Recognition of a charged helical surface by a nanobody

A protein surface rich in glutamate, lysine and arginine is already well solvated, so a binder must replace whatever water it displaces with suitable partners. This was the problem posed by a helical site on tubulin-specific chaperone A from Debaryomycetaceae, where charged side chains surround a few aliphatic ones. None of the binders described here was made or assayed, and all structures and binding effects are predictions.

Target sequence: MGPSPLQIKVNALKRLIKEEKLSKQEVAEQEQHINQMKANNADEYELKKQIQVLEESQRMVPEVTKKVAEYRQALKEFLDSYKGDEDVTEAKELL

Starting nanobody: EVQLVESGGGLVQTGGSLRLSCTASGSISSFYRMGWYRQVPGTQYELVAGISRNGRTYYEDSVKGRFTISRDNAKNTLYLQMNSLKPEDTGMYYCAGFGPVLSDDSWGQGTQVTVSS

Predicted starting complex, target first:
Amino acid sequence: MGPSPLQIKVNALKRLIKEEKLSKQEVAEQEQHINQMKANNADEYELKKQIQVLEESQRMVPEVTKKVAEYRQALKEFLDSYKGDEDVTEAKELL
Amino acid sequence: EVQLVESGGGLVQTGGSLRLSCTASGSISSFYRMGWYRQVPGTQYELVAGISRNGRTYYEDSVKGRFTISRDNAKNTLYLQMNSLKPEDTGMYYCAGFGPVLSDDSWGQGTQVTVSS
């Protein structure tokens, strides 16, 4: 027997919230890396490559934030009509 | 939809090592990040280690220096090398992937790791 619909939504939202945090952390860490490269007079070509990595990471943040909001809303709607007997405490805490 | 299957769990004494594998039914290179999560009895999932498509790795503080995440895109396999294992590392370990085109979570079924004192 696989996970219940409630468990699926809770696990998906928890993972996305963690992914949002990591995506923001990845941007901050890459910014620091680029600043260190500049302080060490890194090659211009190598620096440009790392800036492209930063830009890719930056593009992911709004995508993950949007998905977190979508999944949070889906969980809220699921709970509004939920009539089962599973413990909903954790799900409500994620709203 | 990419299916993930974990293997490599088992019973090991404190101080021992295990290597977890997560084999995918399709390409893992499409995931922006993959990771290992664990569930300790009576708790919720926690991220143990992650690896982004650009190669950056992330570790929970309690496993830094002991665990190493890696992947082999040609084999569509994610690994977690666990050294210096402690009883606190006991739990069910899950492989998961997150893609830039977001789909439902790709989670494995889990593999049990039990560390005896």

Residues are numbered sequentially along each chain, not by an antibody scheme. All substitutions were in the binder, and each design was built on and compared with the baseline, the best design up to that point.

1. The first design combined p.Arg56Gly in CDR2 with p.Asp104Ser in CDR3. Arg56 had lain against target Gln30 and hydrogen-bonded to it, while Asp104 only grazed target Tyr71. What happened to predicted binding was that it went down. No reliable binding mode emerged, so the new residues could not be assigned contacts. Removing the side chain at position 56 may have left this edge of the interface unsupported.

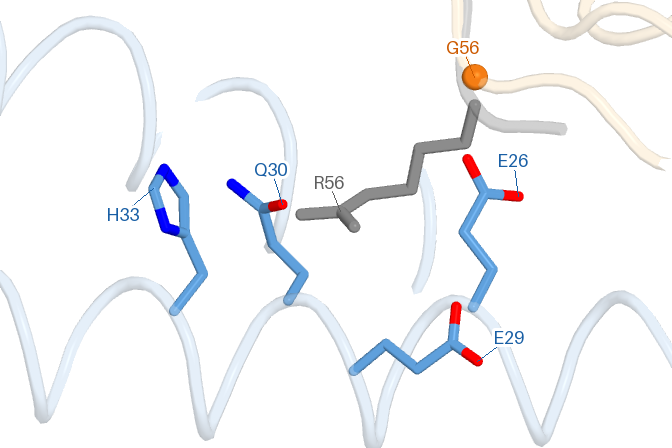
The p.Arg56Gly site with target Glu26, Glu29, Gln30 and His33; in the close-ups, the old side chain is gray, the new one orange and the target's residues blue. These views use one predicted model apiece and draw its polar contacts as dashes; a bond that most other predictions lack is treated as absent in the text.

2. The substitution p.Arg56Asn again replaced the partner of target Gln30, while p.Gly97Tyr enlarged a CDR3 residue in faint contact with target Arg15. With these introduced, the computed affinity for the target fell. Asn56 only brushed target Glu26, and Tyr97 made little more of Arg15 than glycine had. Binder Gln44 and Tyr58 gained contacts with target Glu90 and Lys18, respectively, but Pro100 left target Met60. Asparagine was perhaps too short to cover the surface that arginine had reached.

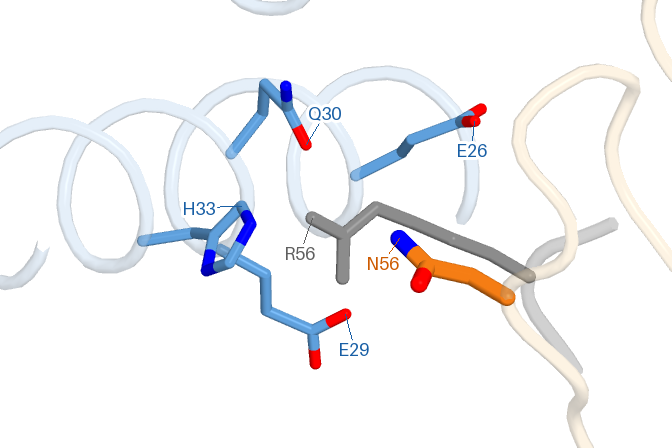
The p.Arg56Asn site with target Glu26, Glu29, Gln30 and His33.

3. Next came p.Ser52Arg and p.Phe98Lys. Ser52, in CDR2, had hydrogen-bonded to target Glu26, and Phe98, in CDR3, had rested on target Leu16, Glu19, Met60 and Val64. This binder was predicted to underperform the baseline by a wide margin, and its placement was uncertain. Lysine would have brought a charge into a largely nonpolar patch, and arginine may have been too bulky for the serine's place. Either could have been responsible.

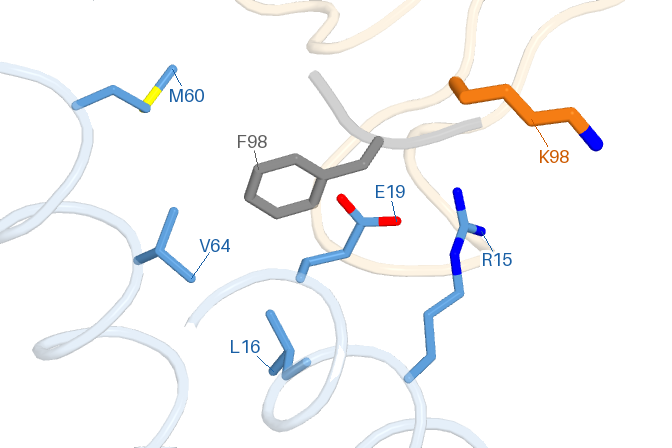
The p.Phe98Lys site with target Arg15, Leu16, Glu19, Met60 and Val64.

4. In CDR2, p.Arg56Asp reversed the charge beside target Gln30, and p.Tyr58Arg removed a ring that had lain on target Leu22. Predicted binding went down sharply, and no dependable complex was obtained. Aspartate would probably have been repelled by target Glu26 and Glu29, while arginine offered a poorer surface for leucine.

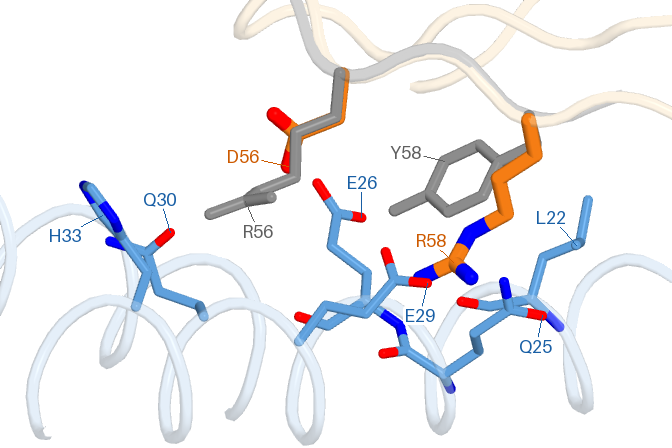
The p.Tyr58Arg and p.Arg56Asp variant laid onto the earlier design's pose, with target Leu22, Gln25, Glu26, Glu29, Gln30 and His33.

5. This design paired p.Arg33His in CDR1 with p.Leu102Phe in CDR3. Arg33 had formed salt bridges with target Glu19 and Glu26 and leaned on Leu22, whereas Leu102 scarcely met target Glu63 and Lys67. With the pair introduced, modelled affinity fell steeply, and the binder found no well-defined orientation. Histidine, shorter and mostly neutral, was unlikely to span the glutamates, although the phenylalanine may also have contributed.

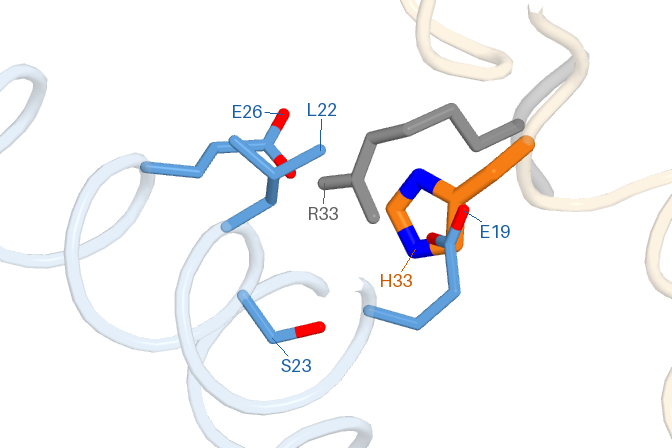
The p.Arg33His variant laid onto the earlier design's pose, with target Glu19, Leu22, Ser23 and Glu26.

6. The substitutions p.Asn54Asp and p.Gly99Asn altered a CDR2 residue resting on target Val53 and a CDR3 residue marginally touching target Met60. The resulting binder was predicted to outbind the baseline and took its place. Asp54 stayed on Val53, and Asn99 had no persistent partner. Binder Arg56 exchanged its hydrogen bond to target Gln30 for bonds to Ser57 and the backbone of Glu26, and binder Pro100 gained contact with target Glu63. The benefit therefore seemed indirect, perhaps arising from altered loop conformations.

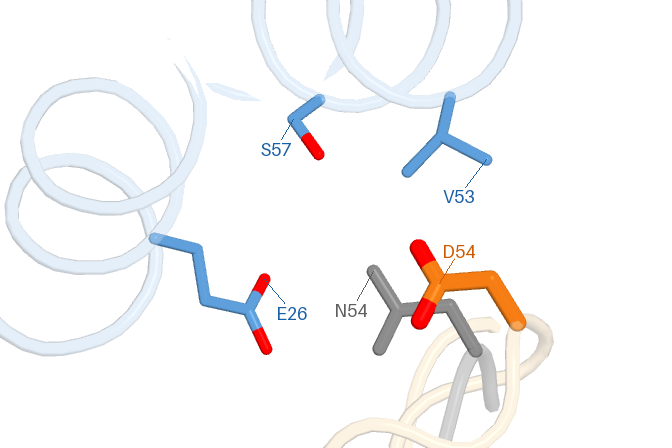
The p.Asn54Asp site with target Glu26, Val53 and Ser57.

7. The new aspartate, still against target Val53, underwent p.Asp54Gly, together with p.Arg56Phe. By now Arg56 had a salt bridge and other contacts with target Glu26, as well as its bond to Ser57. Predicted binding went up, and both substitutions were carried forward. Gly54 barely reached Val53, but Phe56 lay across target Gln25, Glu26 and Glu29. Binder Asp105 gained a salt bridge with target Arg15, while Gln44 and Leu47 lost packing on target Lys14 and Lys18, respectively. The ring probably suited the methylene groups of its polar neighbours, though glycine may also have helped by relaxing the loop.

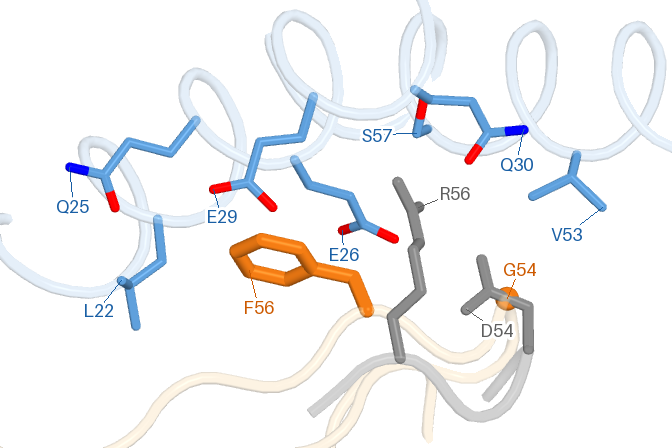
The p.Arg56Phe and p.Asp54Gly sites with target Leu22, Gln25, Glu26, Glu29, Gln30, Val53 and Ser57.

8. Branched side chains entered CDR2 through p.Ser52Thr and p.Tyr58Ile. Ser52 had bonded to target Glu26, and Tyr58 in this baseline covered target Lys18 and Leu22 and hydrogen-bonded to the lysine. With these introduced, computed affinity fell markedly. Thr52 hardly touched Glu26, and Ile58 lay instead on target Gln25 and Glu29. Contacts were rearranged as far away as the framework, where binder Tyr37 left target Arg15. Threonine's hydroxyl thus did not preserve the bond, perhaps because of its added methyl group or because the loss of tyrosine moved the loop.

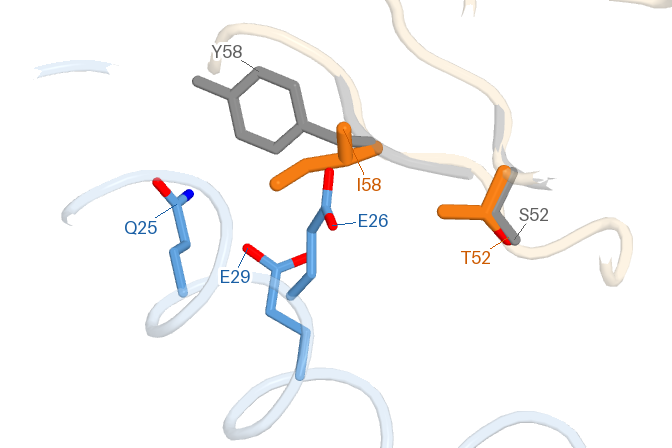
The p.Tyr58Ile and p.Ser52Thr sites with target Gln25, Glu26 and Glu29, the old binder laid onto the new pose.

9. This design carried p.Tyr58Leu, p.Phe98Val and p.Ser103Gln. Tyr58 had engaged target Lys18 and Leu22, Phe98 had covered target Leu16, Glu19 and Val64, and Ser103 had skimmed target Lys67. The binder was predicted to underperform the baseline. It shifted on the target, leaving Leu58 on Gln25 and Val98 on Glu19 alone, while Gln103 reached Leu16 and Tyr71. The smaller aliphatic residues apparently could not fill the spaces vacated by the rings, and the glutamine's contacts did not compensate.

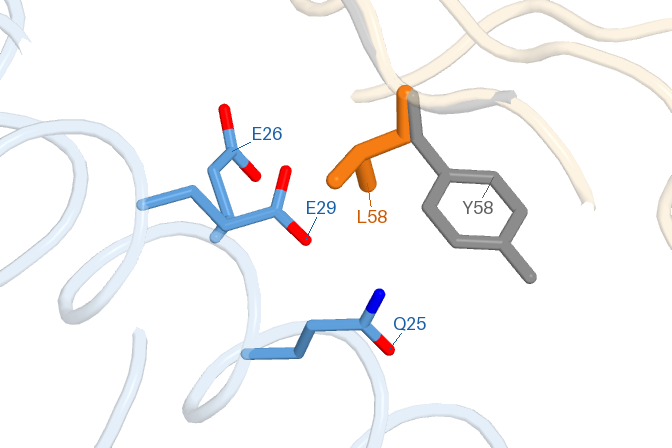
The p.Tyr58Leu site with target Gln25, Glu26 and Glu29, the old binder laid onto the new pose.

10. In CDR1, p.Tyr32His replaced a residue that hydrogen-bonded to target Glu26 and lay against Glu26, Glu56 and Met60. Alongside it, p.Phe56Arg removed the ring from target Gln25, Glu26 and Glu29. Predicted binding went down. His32 retained only Met60, while Arg56 touched Glu26 and Glu29 and bonded to Gln30. The backbone of binder Leu102 gained a hydrogen bond to target Lys67, and Val101 left target Glu63. Histidine probably lacked tyrosine's reach, but its effect could not be separated from that of the arginine.

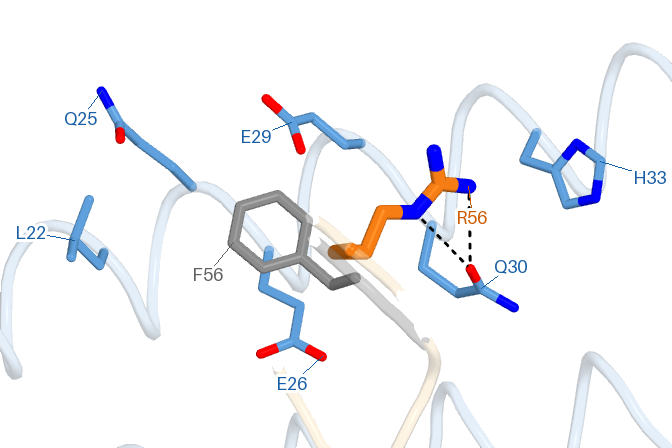
The p.Phe56Arg site with target Leu22, Gln25, Glu26, Glu29, Gln30 and His33.

11. The substitution p.Tyr32Phe deleted the hydroxyl of the residue bonded to target Glu26, and p.Tyr58Gln replaced the ring on target Lys18 and Leu22. With both introduced, modelled affinity fell a long way. Phe32 kept only Met60 and Gln58 only Leu22, and binder Phe98 lost target Leu16. The Leu102 backbone bond to target Lys67 appeared again. The pattern suggested that each tyrosine served through both its ring and its hydroxyl.

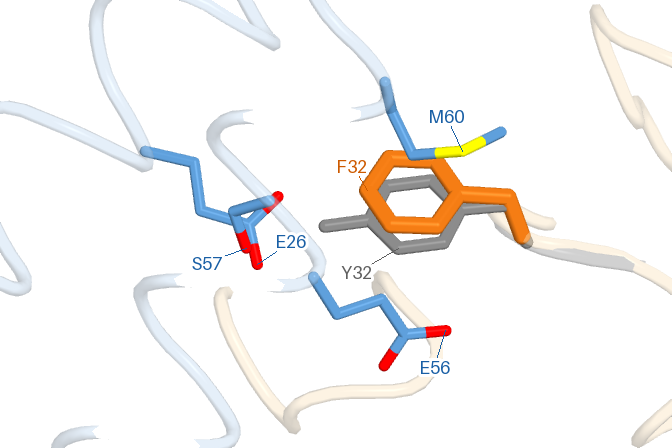
The p.Tyr32Phe site with target Glu26, Glu56, Ser57 and Met60.

12. Here p.Ser30Ile in CDR1 accompanied p.Val101Asn and p.Asp104Ser in CDR3. Ser30 had no lasting target contact, Val101 rested on target Glu63, and Asp104 grazed target Tyr71. This binder was predicted to outbind the baseline, and all three substitutions were retained. Ile30 and Ser104 had no stable partners, and Asn101 only brushed Glu63. The Leu102 backbone bonded to target Lys67, but it had also done so in designs 10 and 11, so the contacts did not explain the gain. Since p.Asp104Ser was tolerated here, the loss of Arg56 became the likelier cause of the decline in design 1.

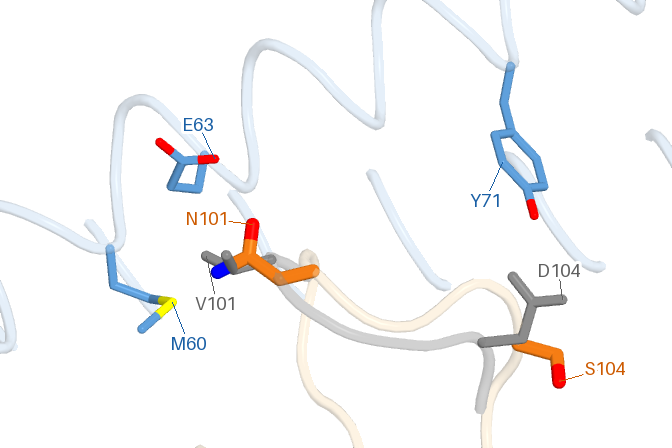
The p.Val101Asn and p.Asp104Ser sites with target Met60, Glu63 and Tyr71.

13. Aliphatic residues were installed by p.Tyr32Leu, p.Arg33Ile and p.Phe98Val. Tyr32 and Arg33 had both bonded to target Glu26, Arg33 also to Glu19, and Phe98 had covered target Leu16, Glu19 and Val64. Predicted binding went down drastically, and no credible binding geometry remained. Leucine and isoleucine could offer the carboxylates neither hydrogen bonds nor charge, which probably compounded the loss of nonpolar surface at position 98.

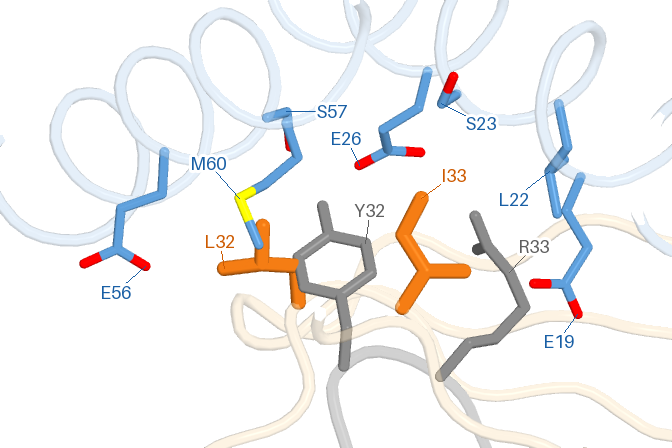
The p.Tyr32Leu and p.Arg33Ile sites with target Glu19, Leu22, Ser23, Glu26, Glu56, Ser57 and Met60.

14. The substitutions p.Tyr32Trp and p.Phe98Met changed the ring on target Glu26, Glu56 and Met60 and the ring on target Leu16, Glu19 and Val64, respectively. With these introduced, computed affinity fell. Trp32 kept the tyrosine's packing and added Ser57, but made no hydrogen bond to Glu26. Met98 touched only Glu19, and binder Arg33 lost target Leu22. Bulk and hydrophobicity alone seemed insufficient to reproduce the original fit.

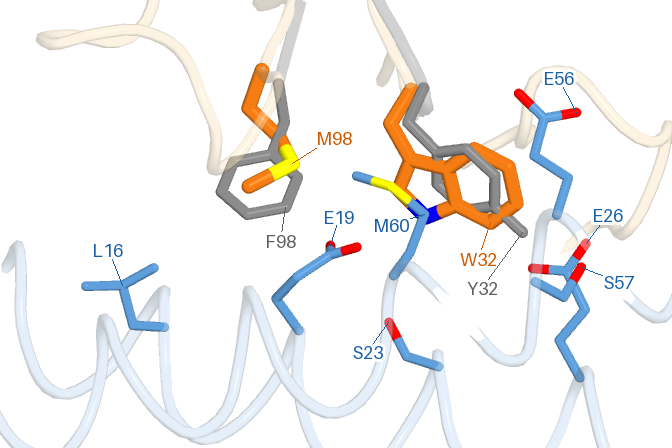
The p.Tyr32Trp and p.Phe98Met sites with target Leu16, Glu19, Ser23, Glu26, Glu56, Ser57 and Met60.

15. The substitution p.Arg33Lys conserved the charge that paired with target Glu19 and Glu26, while p.Ser52Gly removed a hydroxyl bonded to Glu26. The binder was predicted to fall far short of the baseline. Lys33 bridged to Glu26 only, no longer touching Leu22, and Gly52 had no steady partner. Binder Tyr32, though unchanged, also lost target Glu26 and Glu56. The polar contacts appeared to support one another, and lysine's compact ammonium group probably could not match the span of a guanidinium.

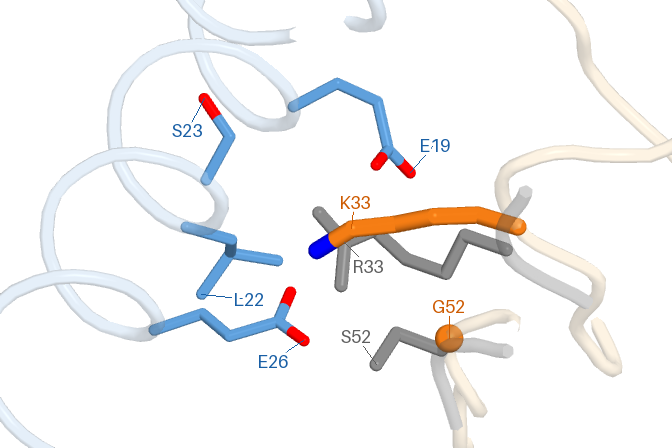
The p.Arg33Lys and p.Ser52Gly sites with target Glu19, Leu22, Ser23 and Glu26.

16. The pair p.Tyr32His and p.Phe56Arg was applied to the baseline from design 12, in which Tyr32 still engaged target Glu26, Glu56 and Met60, and Phe56 covered target Gln25, Glu26 and Glu29. Predicted binding went down. His32 touched Met60 and hydrogen-bonded to target Ser23, while Arg56 lay on Glu26 and formed a salt bridge with Glu29. These new polar contacts apparently did not repay the loss of the tyrosine's bond and the broader packing.

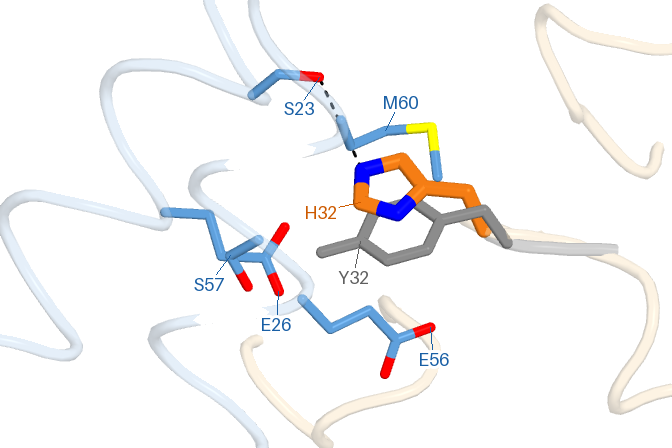
The p.Tyr32His site with target Ser23, Glu26, Glu56, Ser57 and Met60.

The best binder overall was design 12, which had a confidently modelled interface and was predicted to bind far better than the starting nanobody. Relative to that start, it carried p.Ser30Ile, p.Asn54Gly, p.Arg56Phe, p.Gly99Asn, p.Val101Asn and p.Asp104Ser.

Final sequence: EVQLVESGGGLVQTGGSLRLSCTASGSISIFYRMGWYRQVPGTQYELVAGISRGGFTYYEDSVKGRFTISRDNAKNTLYLQMNSLKPEDTGMYYCAGFNPNLSSDSWGQGTQVTVSS

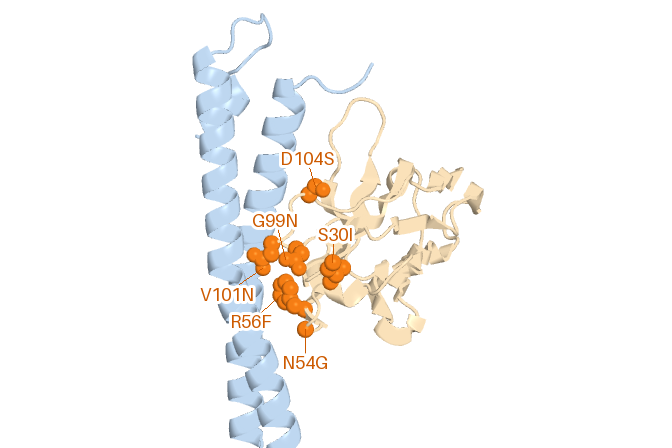
The whole final complex, with the target pale blue, the binder pale orange and the side chains that differ from the start as orange spheres.

The predictions favored a binder that surrounded target Glu26 with a tyrosine at position 32, a serine at 52 and an arginine at 33, the last also reaching target Glu19. Around this polar centre they favored aromatic side chains: Phe98 on target Leu16 and Val64, Tyr58 on target Lys18 and Leu22, and Phe56 along target Gln25, Glu26 and Glu29. Further support came from binder Tyr37, Asp105 and Trp107 at target Arg15, binder Gln44 at target Asn11 and Lys14, binder Arg53 at target Glu56, and the CDR3 backbone at target Lys67.

Because substitutions always came in groups, the preferences at single positions remained inferences. On that evidence, the changes to avoid were small or acidic residues at binder position 56, loss of the rings at 58 and 98, and even conservative replacements at 32, 33 and 52. The predictions left more freedom at loop positions with little target contact, such as 30, 54, 99, 101 and 104.